# Fitting a helical minibinder to a TY-Chap domain

A surface that mixes charged and nonpolar groups poses a chemical problem. Covering its nonpolar side chains is favorable, but doing so can also strip water from nearby charges, which then need new partners. The target here, a bacterial TY-Chap central domain-containing protein, presents such a site: strands carrying aromatic, aliphatic and charged side chains, bordered by loops rich in acidic residues.

The target sequence is: MDSKQQFYMDFLQEEGYRPSQDEDGDIVFKHEAVTYLLFVEEEDTNYFRLVYPAFWEISTPDEEEKAAGFIMDINAEMKVVKLYQLGDKIWAGVEMFCEPIDNCKSVFQRCLRVLQLSSNRFCEMMRDSQGIEARPTELGFNTPTDGASPDDETEDEK

The starting design, a 65-residue minibinder, is: GLTENELFLAALSELGKKSRKMHNAVKVLRYKKRQGDKNIIESGEKYLTPEEMEEVLAVAEKIKQ

This is the structural model for those sequences.
């Protein structure tokens, strides 16, 4: 494990998370039932990259067109975060220089919050464009859960 | 032994150490596999050029035992 990866693992454990290393050497952790990736970026010592991966799946060309517009709106409106499409999935990411990398500690919580806010806004815009309320489907966008998700069967079962 | 999909992903991961494009691709494809995609190599063609695919497949062959 390199020193940057060890720093990230130690930092996340110190903050009360339970991080793990994935198959590619990046760091996975859960926060409020959402799985995040912390890309190690070994070659770029001072580069901080934190993402909420694949939080929305594009199913149709119409969705893809609308998503592109909403992505542009959100990226222009919100600080620090960028949303982007990779394949048929939408991701939210924060990337910045932290020199030294330890400086990421001072911004980490705000970065997590902007990832949450931006992804939530995107999903809200998509749902509104489809004329869908949060039922009768399981919300139009499934967020990862760590298996401790509360029961959400309060939605309309008809 | 590793399946063809697992060999492909391992090769893509290794090449991704020096290529941000390939690193991003491996993350997307692992997520698709976790969601039940059985055609990972075919799906990879959406993110990689034919030349890049050839490179990944060559590395996958070297990893195969």
């Amino acid at each position: 494990m390199d020193s940057k990866q060890q720093f990230y693992m130690d930092f996340l454990q110190e903050e009360g998370y339970r991080p793990s290393q994935d198959e590619d050497g990046d760091i996975v952790f859960k926060h409020e039932a959402v799985t995040y990736l912390l890309f190690v970026e070994e070659e770029d010592t001072n580069y901080f990259r934190l993402v909420y991966p694949a939080f929305w799946e594009i199913s149709t060309p119409d969705e893809e067109e609308k998503a592109a517009g909403f992505i542009m709106d959100i990226n222009a409106e919100m600080k620090v975060v960028k949303l982007y499409q990779l394949g048929d999935k939408i991701w939210a990411g924060v990337e910045m220089f932290c020199e030294p990398i330890d400086n990421c500690k001072s911004v980490f919580q705000r970065c997590l919050r902007v990832l949450q806010l931006s992804s939530n806004r995107f999903c809200e815009m998509m749902r509104d464009s489809q004329g869908i309320e949060a039922r009768p489907t399981e919300l139009g966008f499934n967020t990862p859960t760590d298996g401790a998700s509360p029961d959400d069967e309060t939605e309309d079962e008809k | 032994g590793l399946t063809e999909n697992e060999l492909f992903l391992a090769a893509l991961s290794e090449l991704g150490k020096k290529s941000r494009k390939m690193h991003n691709a491996v993350k997307v494809l692992r997520y698709k596999k976790r969601q039940g995609d059985k055609n990972i190599i075919e799906s990879g063609e959406k993110y990689l050029t034919p030349e890049e695919m050839e490179e990944v497949l060559a590395v996958a062959e070297k990893i195969k035992q």

All structures and binding effects described here are computed predictions, with no experimental measurement behind them. Each mutant is compared with the baseline, the best design so far, and a mutation is carried forward only if it comes out ahead.

## The acidic edge and the neighboring strands

The first mutant changes R to M at position 30, in binder helix 2, and is predicted to impair binding. The arginine lies against target E23 and D24 and forms a salt bridge with D24. Methionine still touches E23, but has no charge to offer either carboxylate. A long side chain alone thus seems insufficient beside this acidic loop, and the starting design remains the baseline.

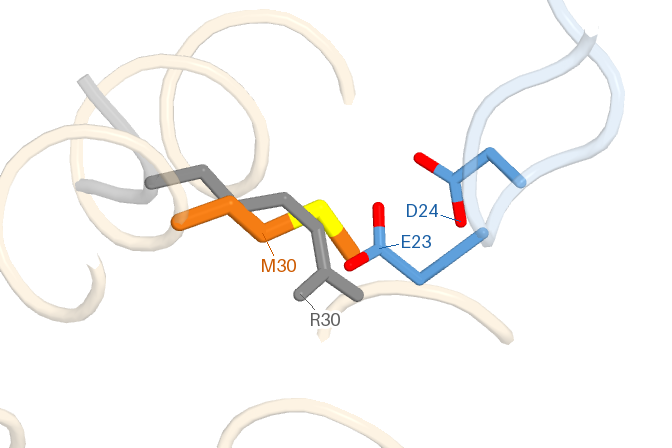
R to M at binder position 30, with the old side chain in gray, the new one in orange, and target E23 and D24 in blue. Here and below, any dashes link polar atoms that lie close in one sampled model; the discussion ignores those that don't recur across predictions.

With H to R at position 23, also in helix 2, the modelled interface improves. Histidine hydrogen-bonds to target D26 and rests on F39. Arginine keeps the F39 contact, makes a salt bridge with D26 and donates a hydrogen bond to the backbone of target V40. Its greater reach and more dependable positive charge probably outweigh the packing lost between binder R30 and target D24. This mutant becomes the baseline.

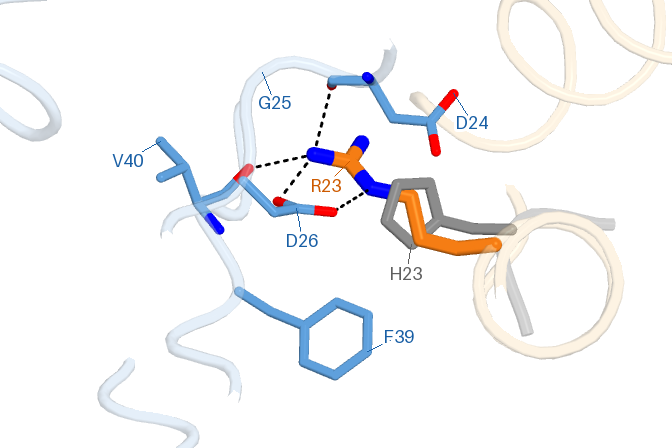
H to R at binder position 23, with target D24, G25, D26, F39 and V40.

Changing R to A at position 20 makes predicted binding weaker. This helix 2 arginine has mixed surroundings: it packs against target R49, close to a like charge, while forming a salt bridge with target E95. Alanine removes the repulsion, but gives up the bridge and only grazes R49. Binder K18 also loses contact with target E43. The arginine apparently contributes more than it costs, and it stays.

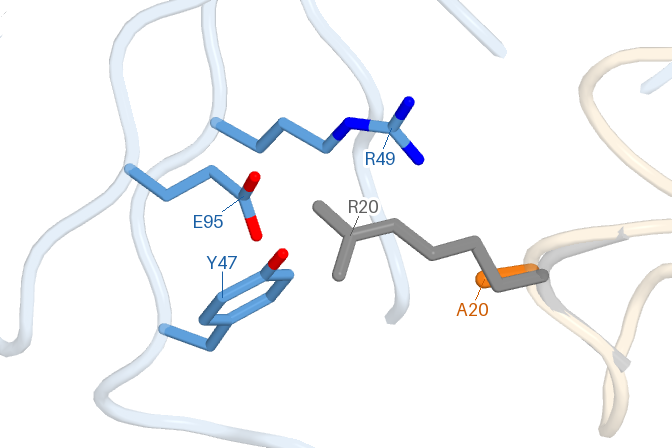
R to A at binder position 20, with target Y47, R49 and E95.

The mutant with N to E at position 24, in helix 2, comes out far ahead in the prediction. Asparagine hydrogen-bonds to target R49 and contacts L86 and W91. Glutamate forms a salt bridge with R49, accepts a hydrogen bond from target Y84, and sits among the rings of F39, Y84 and W91. A partly enclosed carboxylate needs good partners, and this site seems to supply them. Elsewhere, binder K46 gains a salt bridge with target D88, while binder K18 leaves target E43. The baseline now carries both R23 and E24.

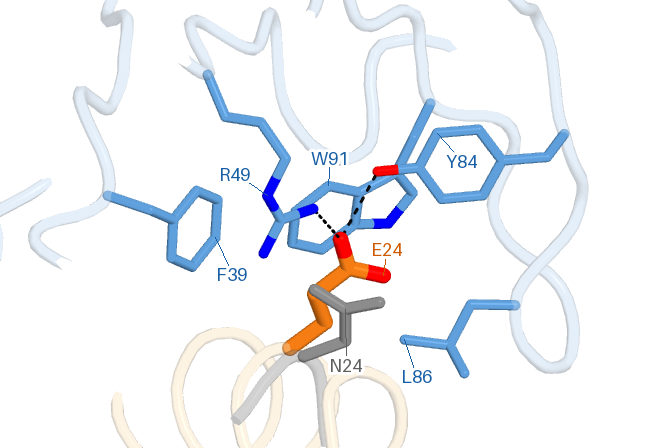
N to E at binder position 24, with target F39, R49, Y84, L86 and W91.

## Farther along helix 2

Substituting V to I at position 28 leaves predicted binding about the same. Valine touches target W91 and F141, whereas the slightly larger isoleucine touches L86, K89 and W91. One set of nonpolar contacts appears to replace another of similar value, so the baseline keeps valine.

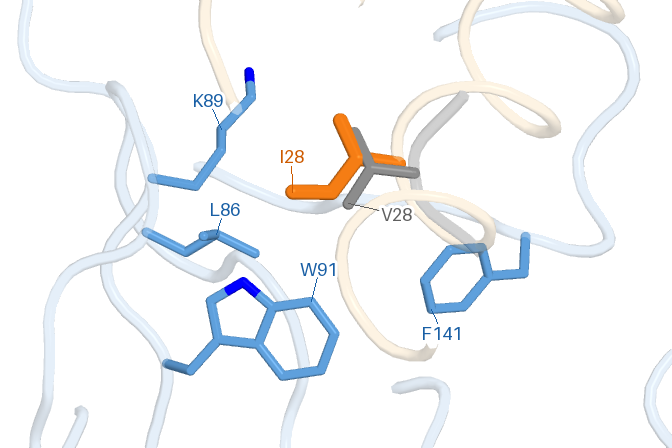
V to I at binder position 28, with target L86, K89, W91 and F141.

For K to V at position 27, the predicted effect is negative. Lysine uses both parts of its side chain: the amino group pairs with target D22, D24 and D26, while the stem lies along L37, F39 and F141. Valine contacts target L37 and W91 but cannot make salt bridges. Binder R23 also loses its hydrogen bonds to the backbone of target D24 and V40. Leaving the acidic cluster short of positive charge is a likely cause, and K27 is retained.

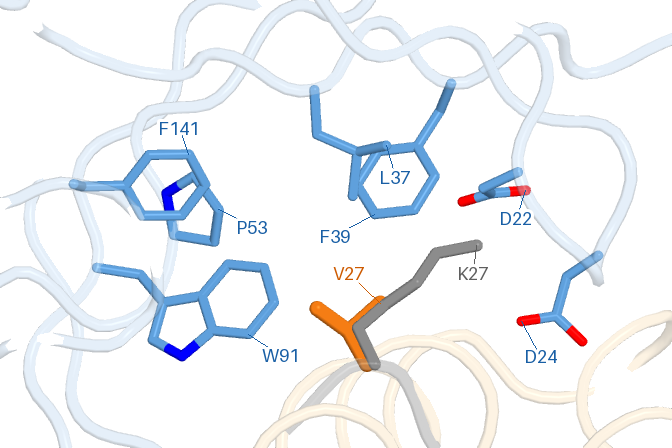
K to V at binder position 27, with target D22, D24, L37, F39, P53, W91 and F141.

The mutation Q to K at position 35 has a neutral predicted effect. Neither side chain makes a lasting contact with the target. Even against an acidic protein, an added positive charge seems to do little without a partner, and the baseline is unchanged.

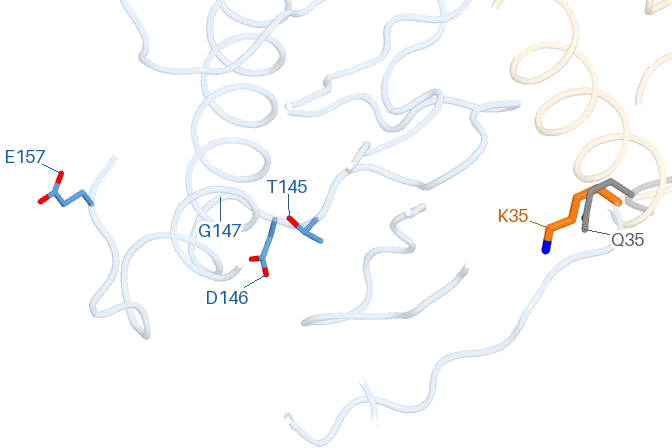
Q to K at binder position 35, with target T145, D146, G147 and E157.

## Helix 3 and the turn around target D88

With Y to I at position 47 of the binder, the mutant comes out about level in the prediction. The tyrosine, in helix 3, covers target L86, G87 and K89 and hydrogen-bonds to D88. Isoleucine keeps only the L86 contact, and the bridge from binder K46 to target D88 disappears too. The contacts do not explain why these losses cost so little. Tyrosine stays.

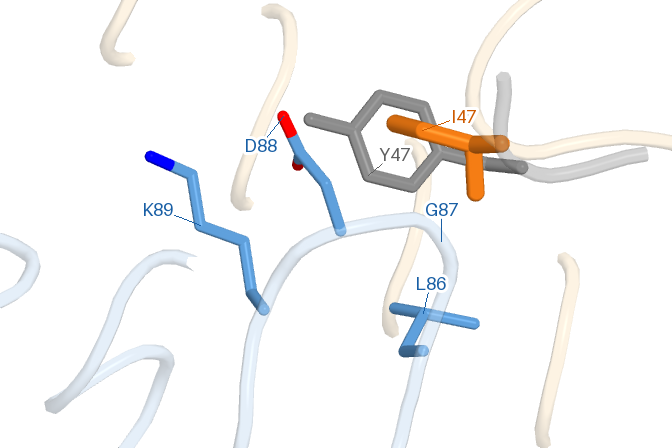
Y to I at binder position 47, with target L86, G87, D88 and K89.

Next door, K to N at position 46 leaves the modelled interface about as favorable as before. The lysine's salt bridge with target D88 gives way to a glancing contact between asparagine and target G87. This bridge may be worth little because water competes well for charges at the rim of an interface. The mutation is not carried forward.

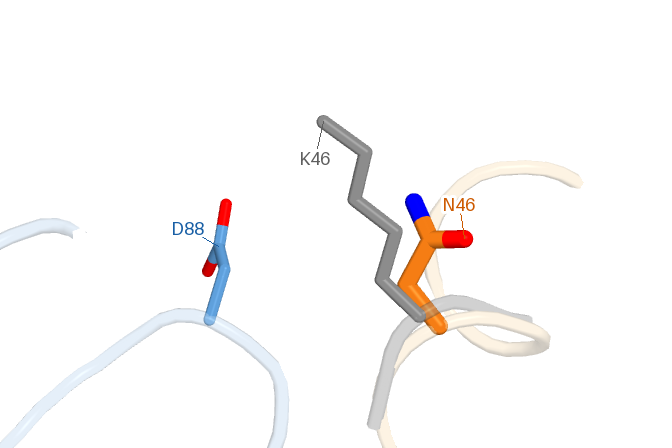
K to N at binder position 46, with target D88.

## The aromatic center and the loop around target G140

On changing E to F at position 24, the modelled interface deteriorates sharply. Phenylalanine lies against target F39, R49, Y84, L86 and W91, so packing is plentiful. However, it can form neither glutamate's salt bridge with R49 nor its hydrogen bond with Y84. The ring probably covers these polar groups without satisfying them, and its bulk may add strain. The baseline keeps E24.

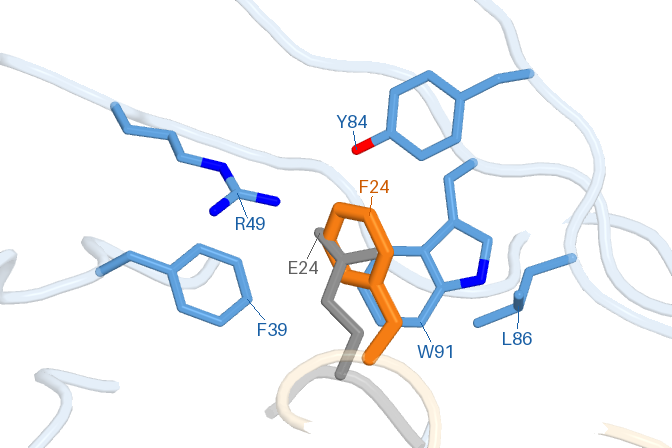
E to F at binder position 24, with target F39, R49, Y84, L86 and W91.

The mutant with Y to L at position 31, in helix 2, shows essentially no change in predicted binding. Tyrosine rests on target G140 and F141 and hydrogen-bonds to the G140 backbone, while leucine has no persistent target contact. The loop may be too mobile for these interactions to add much. Leucine is not adopted.

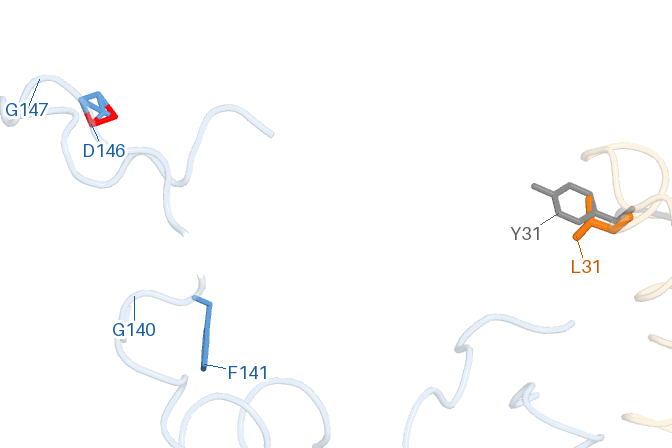
Y to L at binder position 31, with target G140, F141, D146 and G147.

After E to I at position 24, predicted binding is far weaker. Isoleucine touches target L86 and W91, but glutamate's links to R49 and Y84 and its packing on F39 are gone. Binder R23 also loses its hydrogen bond to target V40, although binder K18 regains contact with target E43. Since aromatic, aliphatic and neutral amide side chains all trail glutamate by a wide margin, the carboxylate itself is probably what matters. E24 again stays.

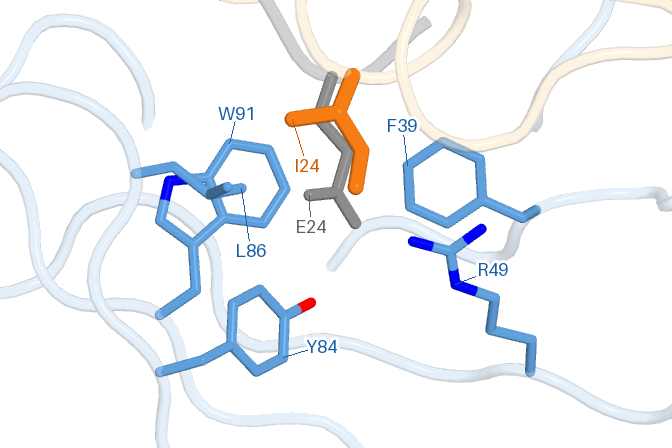
E to I at binder position 24, with target F39, R49, Y84, L86 and W91.

## The flanks near target L86, K89 and G140

Exchanging K to M at position 21, in helix 2, is predicted neither to improve nor to impair binding. Both residues lean on target L86. The hydrocarbon stem of lysine presumably already provides what methionine offers, and the baseline retains K21.

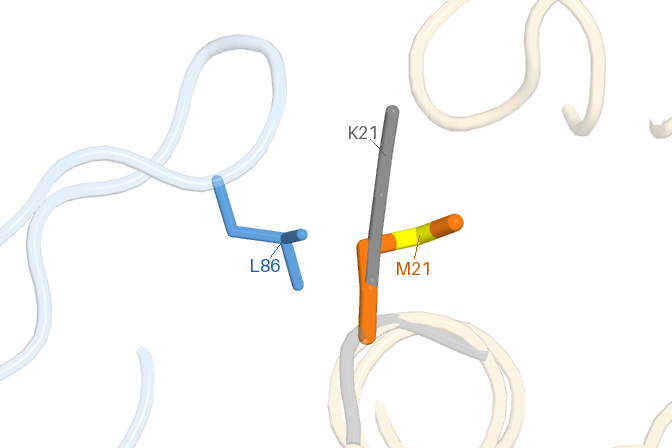
K to M at binder position 21, with target L86.

One helical turn along, the mutant with A to Y at position 25 comes out behind in the prediction. Alanine only brushes target L86. Tyrosine packs against it, but binder Y47 loses its own contact with that leucine. The large ring may crowd the space between the binder's helices and the target, disturbing the existing fit. Alanine is kept.

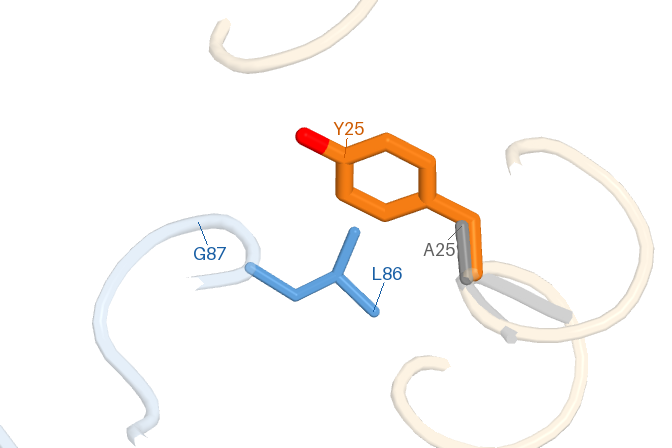
A to Y at binder position 25, with target L86 and G87.

For K to D at position 32, in helix 2, the predicted effect is negligible. Lysine sits near the like charge of target K89. Aspartate removes that repulsion but finds no stable partner, and binder K46 now approaches K89 instead. One unfavorable pairing may simply replace another, and the baseline stands.

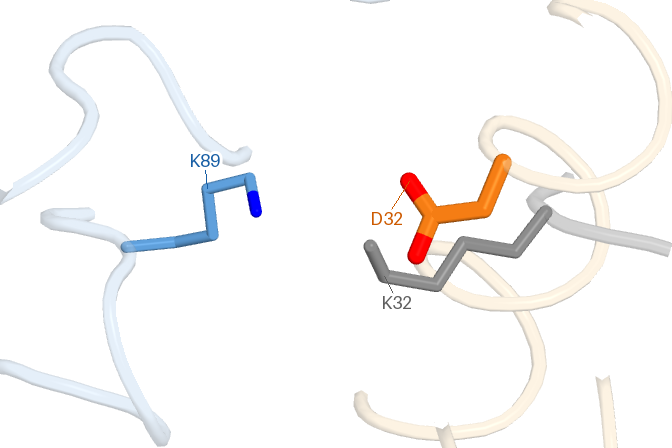
K to D at binder position 32, with target K89.

Changing Y to N at position 31 leaves predicted binding roughly unchanged. In place of tyrosine's contacts with target G140 and F141, asparagine hydrogen-bonds to the backbone of E138, L139 and G140 and packs against E138 and L139. Tyrosine, leucine and asparagine engage this loop to very different degrees yet fare alike, suggesting that position 31 contributes little. Y31 remains.

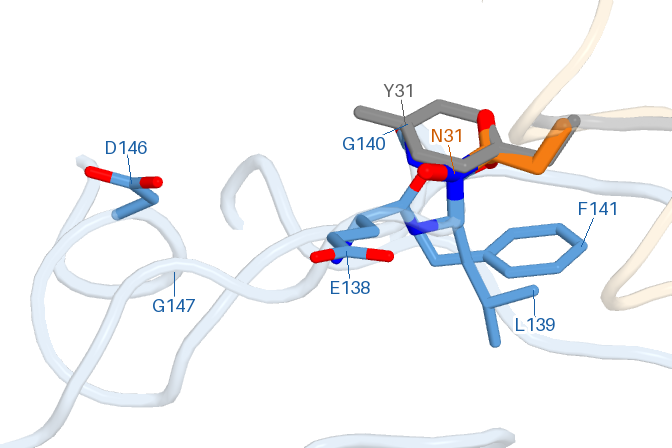
Y to N at binder position 31, with target E138, L139, G140, F141, D146 and G147.

## The interface as a whole

The best design combines H to R at position 23 with N to E at position 24. It comes out far ahead of the starting design in the prediction, and its interface is modelled with confidence.

Its sequence is: GLTENELFLAALSELGKKSRKMREAVKVLRYKKRQGDKNIIESGEKYLTPEEMEEVLAVAEKIKQ

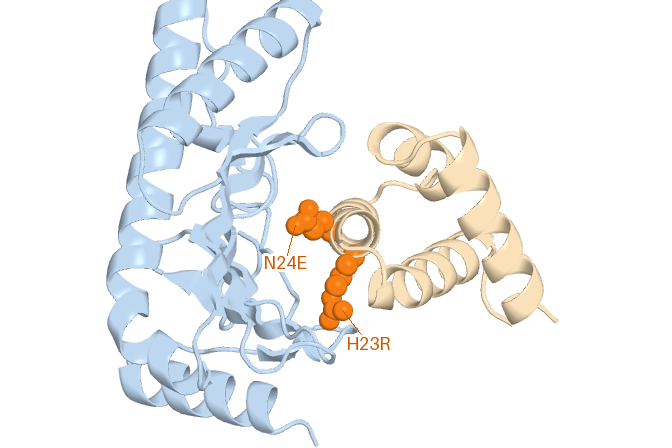
The final complex, with the target in pale blue, the binder in pale orange, and the changed binder side chains, R23 and E24, as orange spheres.

The predictions favor a binder whose helix 2 matches the target's charges locally. The clearest preference is for glutamate at position 24, where it meets target R49 and Y84 amid aromatic rings. Around it, long basic side chains are favored: binder R23 for target D26 and the nearby backbone, K27 for the target's D22, D24 and D26 cluster, R30 for target E23 and D24, and R20 for target E95.

Binder position 28 accepts valine or isoleucine against target W91, and position 25 fares better with alanine than with tyrosine. Positions 21, 31, 32, 35, 46 and 47 tolerate the individual substitutions tried, even where contacts are lost. What the predictions argue against is adding a bulky ring at position 25, or trading the paired charges at positions 20, 27, 30 and above all 24 for nonpolar side chains, however well those appear to pack.